Side-chain changes in a minibinder against a STAS domain protein

The site on this STAS domain-containing protein from Streptomycetaceae mixes aliphatic side chains with hydroxyl groups, charges and exposed backbone. A binder must cover the nonpolar parts of this largely helical surface without leaving polar groups buried and unpaired.

Target sequence: MNTTEPLTITVQHSAPGRVVLTLSGPCDFETVDDLRRAADGALARVPAPQCLTLDFTAVDACDSSGLSAMIWIKRCTDTDGVQLHLVGLNQHQRQVMVITGLDGYLADALTGPCQDHGEETAAATAT

Starting minibinder, 89 residues: SNELREIEEGIEDSIRRIEENFEDEPSKDLLLVVDAYAGFIQFQIYDFEELRKVVKKFKRSLRKNKNKVTKSEFLDFLKELKDKVKKLQ

All structures and outcomes here reflect a computational view of the interface rather than laboratory measurement. Each mutant is made from, and compared with, the best design so far, called the parent sequence. Changes are always in the binder, and every residue numbered 62 or above in this text is the target's.

Mutant 1 is L32->E + Y37->V + F40->M, all in helix 2. L32 touches target D63, H92 and V96, Y37 touches T100, and F40 lies against I71, G101, L102 and Y105. Predicted affinity decreases sharply, and no reliable binding mode emerges. Adding a charge near D63 while removing two rings may be responsible, but the effects cannot be separated.

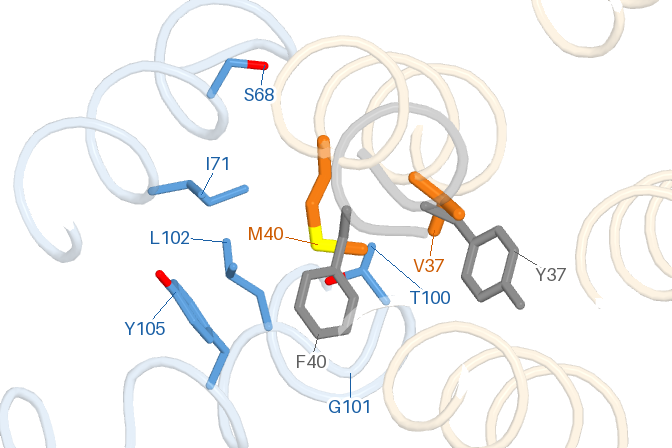
F40->M and Y37->V near target I71, T100, L102 and Y105, with old side chains gray, new ones orange and target residues blue. Dashes in these pictures mark polar contacts in a single prediction; only those that persist from model to model count as bonds in the text.

Mutant 2, L32->Y, alters only the leucine beside target D63, H92 and V96. It ranks higher and becomes the parent sequence. Tyrosine keeps those neighbors, adds S64 and L67, and hydrogen-bonds to the C62 backbone. This longer reach probably outweighs the loss of contact between binder D35 and S64.

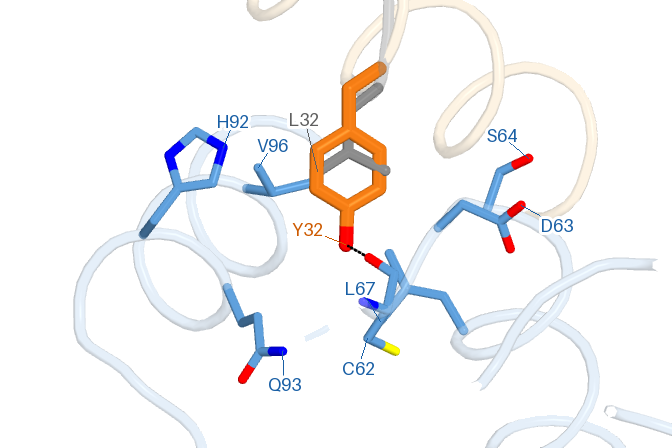
L32->Y among target C62, D63, S64, L67, H92 and V96.

Mutant 3, R17->K, replaces a helix 1 arginine that rests on target V98 and I99 and hydrogen-bonds to the V98 backbone. The modelled interaction gets stronger, and lysine is kept. Its contacts match arginine's, so they do not explain the gain.

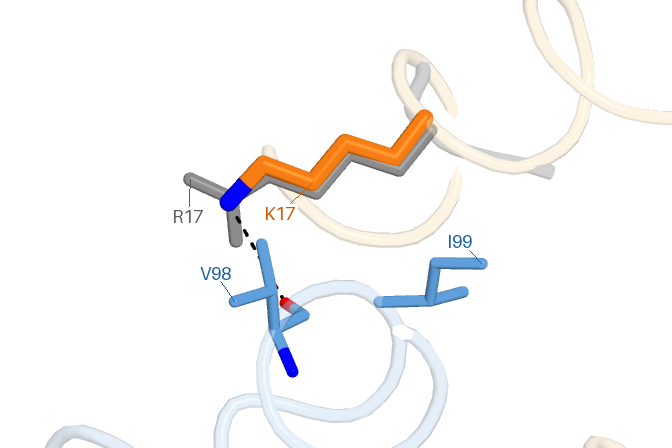
R17->K beside target V98 and I99.

Mutant 4, K17->V, puts a short, branched side chain in place of that lysine at V98 and I99. It ranks far lower and cannot be placed confidently on the target. Valine presumably lacks the reach and the side-chain donor needed to engage the V98 backbone.

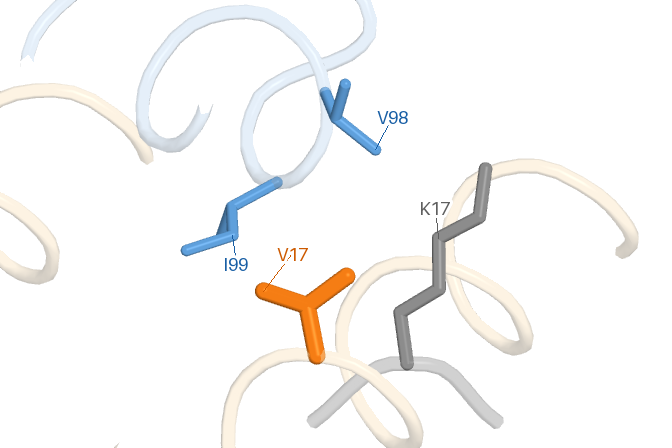
K17->V beside target V98 and I99.

Mutant 5, F43->H, changes the helix 2 ring that touches target I71, R75 and Y105. Predicted affinity is essentially unchanged, and phenylalanine stays. Histidine retains I71 and R75, and a new hydrogen bond to R75 may offset losing Y105.

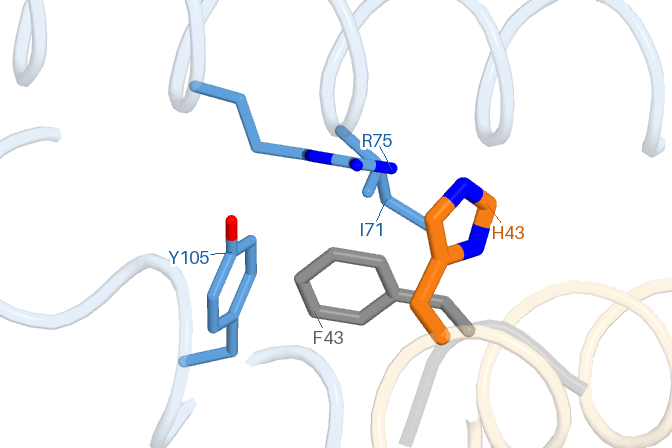
F43->H with target I71, R75 and Y105.

Mutant 6, A36->V, enlarges a helix 2 alanine that only grazes target S64, L67, V96 and T100. It ranks about level with the parent sequence and is not adopted. Valine sits more closely against all four, a fuller fit that brings no evident benefit here.

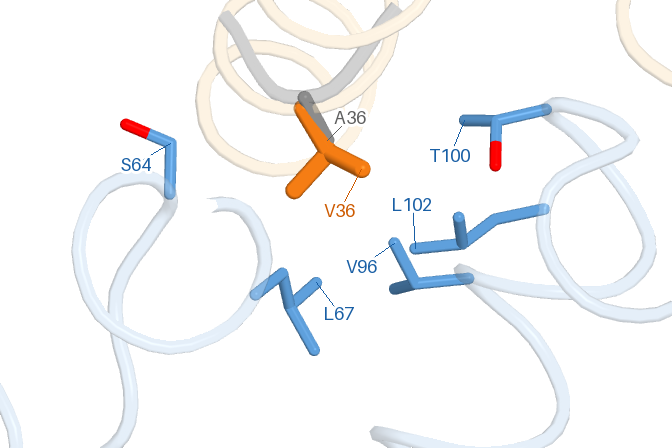
A36->V among target S64, L67, V96, T100 and L102.

Mutant 7, A36->Q, introduces a longer, polar side chain at the same lightly touching position. The modelled interaction gets much weaker, with no dependable bound arrangement. The space is probably too shallow for glutamine, or too nonpolar for its amide.

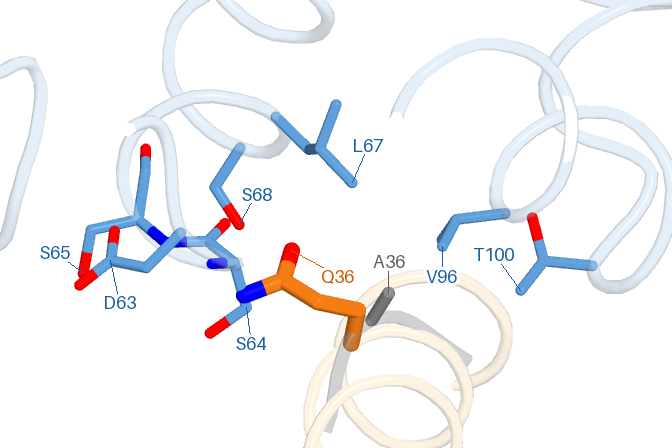
A36->Q laid onto the parent sequence's pose, near target S64, L67, V96 and T100.

Mutant 8, N21->D, alters a helix 1 asparagine that hydrogen-bonds to target Q95 and leans on I99. It is predicted to bind more weakly and is dropped. Aspartate loses the hydrogen bond and scarcely reaches I99, suggesting that a negative charge sits poorly beside this nonpolar residue.

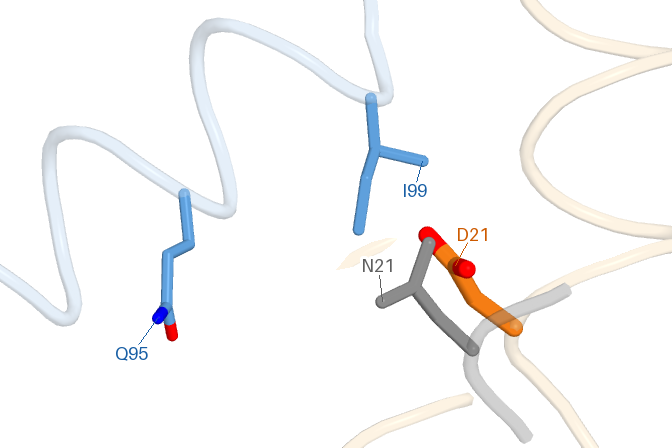
N21->D with target Q95 and I99.

Mutant 9 is S14->Y + Y32->W + A36->L. S14, in helix 1, hydrogen-bonds to the target backbone at I99, Y32 does so at C62, and A36 skims the surface around L67. Predicted affinity decreases steeply, and the complex has no well-defined geometry. Three larger side chains may crowd the interface, though none can be singled out.

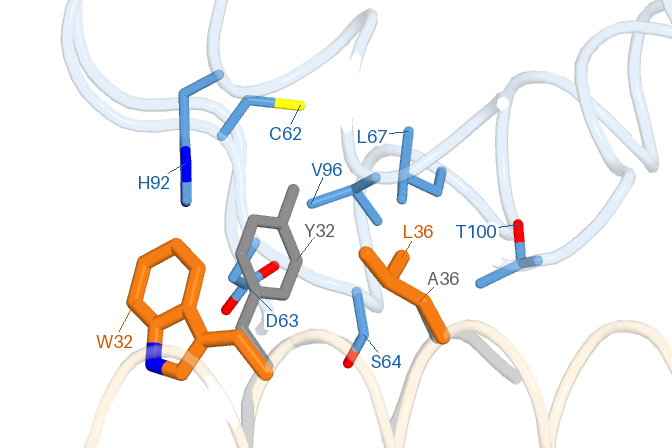
Y32->W and A36->L laid onto the parent sequence's pose, near target C62, L67, H92 and T100.

Mutant 10 is Y32->M + A36->V + G39->D. Y32 spans target C62 to S64, L67, H92 and V96, A36 makes its glancing contacts, and G39, also in helix 2, has no steady partner. Predicted affinity increases, and all three changes are carried forward. M32 gives up C62 and H92, V36 meets S64, L67, V96 and T100, D39 hydrogen-bonds to S68, and binder D35 regains S64. Since valine alone was neutral, the gain plausibly involves the new hydrogen bond, the flexible methionine or their combination with valine.

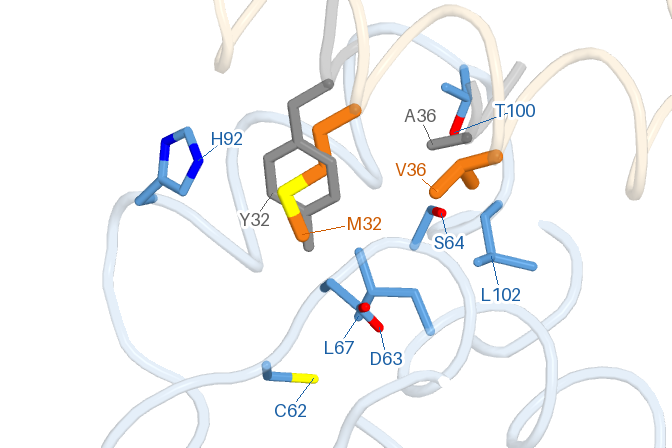
Y32->M and A36->V near target D63, S64, L67 and T100.

Mutant 11, Y37->T + F40->L, removes two rings, the first against target T100 and the second against I71, G101, L102 and Y105. It is predicted to bind more tightly and becomes the parent sequence. T37 only brushes T100, L40 keeps all but L102, and V36 trades V96 for L102. The hydrogen bonds from binder S14 and N21 disappear. Smaller side chains may let helix 2 settle better, but the contacts offer no clear explanation.

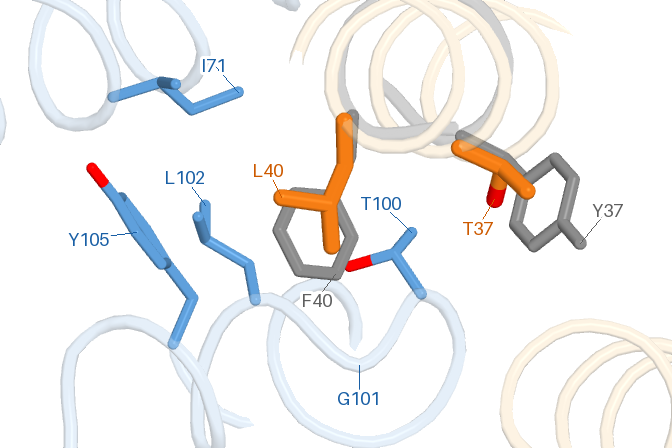
F40->L and Y37->T near target I71, T100, G101, L102 and Y105.

Mutant 12 is S14->E + F43->D. S14 now lies loosely by target I99 and T100, while F43 touches I71, R75 and Y105. The modelled interaction holds steady, and neither change is kept. E14 contacts T100, and D43 retains I71, forms a salt bridge and a backbone hydrogen bond with R75, and hydrogen-bonds to Y105. V36 loses L102. The new polar bonds may only repay the cost of desolvating the charges.

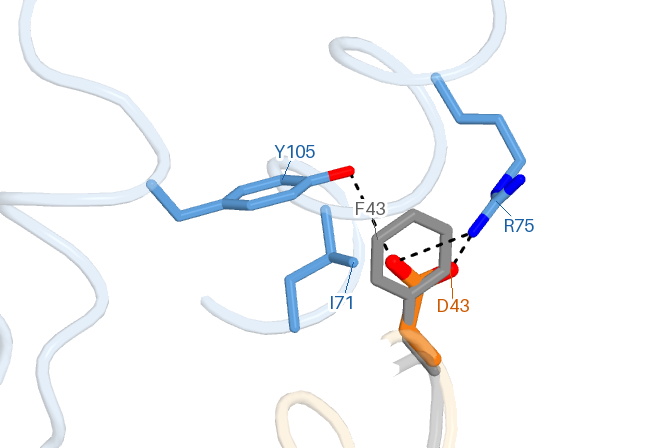
F43->D with target I71, R75 and Y105.

Mutant 13, I18->W + D39->T, changes a helix 1 isoleucine at the fringe of target I99 and the aspartate bonded to S68. It ranks far lower. Tryptophan gains no further contact, and threonine touches I71 instead of S68. Binder N21, V36 and F43 lose I99, L102 and Y105, respectively. Either the missing hydrogen bond or the bulky indole could account for this loosening.

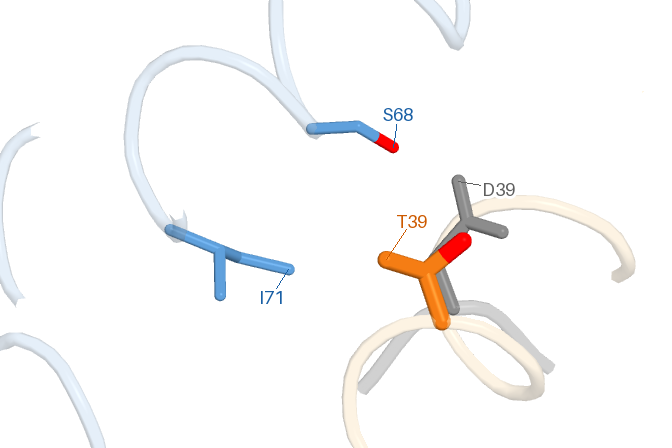
D39->T with target S68 and I71.

Mutant 14 is N21->T + D35->N + F43->Y. N21 touches target I99, D35 in helix 2 hydrogen-bonds to S64, and F43 meets I71, R75 and Y105. Predicted affinity hardly moves, so the parent sequence stands. Each replacement reproduces its predecessor's contacts, which suggests that the bond to S64 needs no charge.

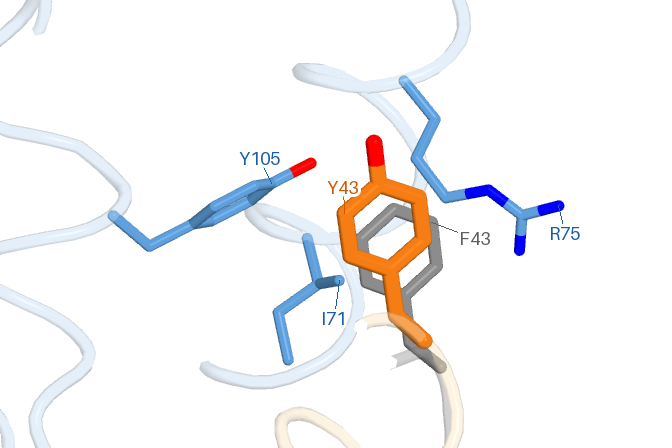
F43->Y with target I71, R75 and Y105.

Mutant 15 is K17->Y + D35->E + L40->M. K17 engages target V98 and I99, D35 bonds to S64, and L40 covers I71, G101 and Y105. The mutant is predicted to bind far more weakly. E35 and M40 preserve their contacts, but Y17 keeps only I99, from which binder N21 separates. Losing the V98 backbone bond is the likeliest cause, consistent with K17->V, although it is not isolated here.

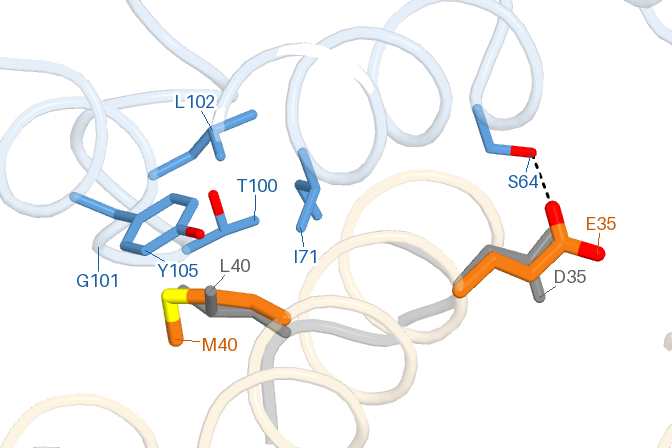
L40->M and D35->E near target S64, I71, G101 and Y105.

Mutant 16, M32->L + T37->R, changes the methionine against target D63, S64, L67 and V96 and the threonine that brushes T100. It ranks about the same and is not retained. Leucine matches methionine's contacts, arginine lies along T100 and hydrogen-bonds to its backbone, and S14 recovers its bond to I99. V36 loses L102, which may help cancel these gains.

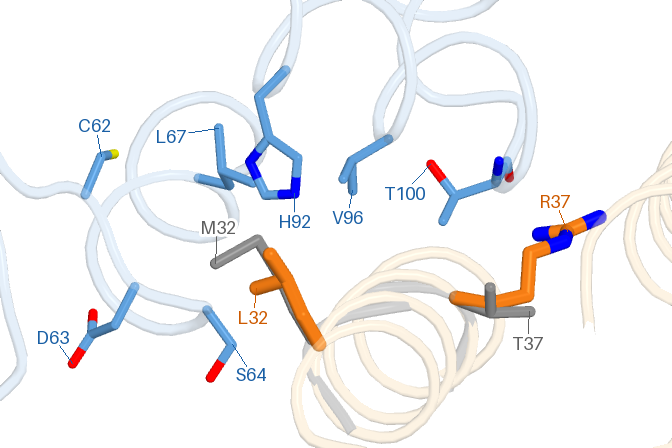
M32->L and T37->R near target D63, S64, L67, V96 and T100.

Mutant 17, V36->Y, replaces the valine seated among target S64, L67, T100 and L102. Predicted affinity decreases greatly, and no credible complex results. The ring is probably too large for the space beneath helix 2.

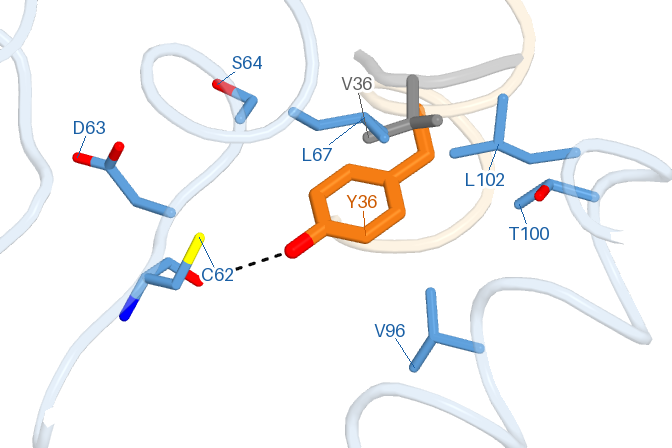
V36->Y among target S64, L67, V96, T100 and L102.

The best design overall is mutant 11, which differs from the start by R17->K + L32->M + A36->V + Y37->T + G39->D + F40->L. It ranks far higher than the starting design, and its interface is modelled with confidence.

Final sequence: SNELREIEEGIEDSIRKIEENFEDEPSKDLLMVVDVTADLIQFQIYDFEELRKVVKKFKRSLRKNKNKVTKSEFLDFLKELKDKVKKLQ

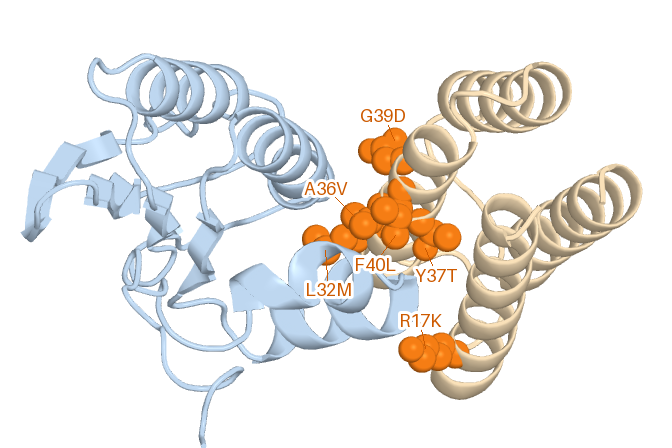
The final complex, with the target pale blue, the binder pale orange and side chains that differ from the start as orange spheres.

The predictions favor a binder that lays moderately sized nonpolar side chains along helix 2: methionine or leucine at 32 against target L67 and V96, a small residue such as valine at 36, and leucine at 40 against I71 and Y105. Alongside them, aspartate or asparagine at 35 and aspartate at 39 pair with target S64 and S68, although the preferences at 35, 39 and 40 rest on combined changes. In helix 1, lysine at 17 is favored for reaching the V98 backbone, while binder N21, F22 and V33 surround target I99. Position 43 accepts aromatic or polar partners for R75, and position 37 needs no ring. The models argue against long or bulky side chains at 36, a negative charge at 21, and replacements at 17 that give up the backbone hydrogen bond.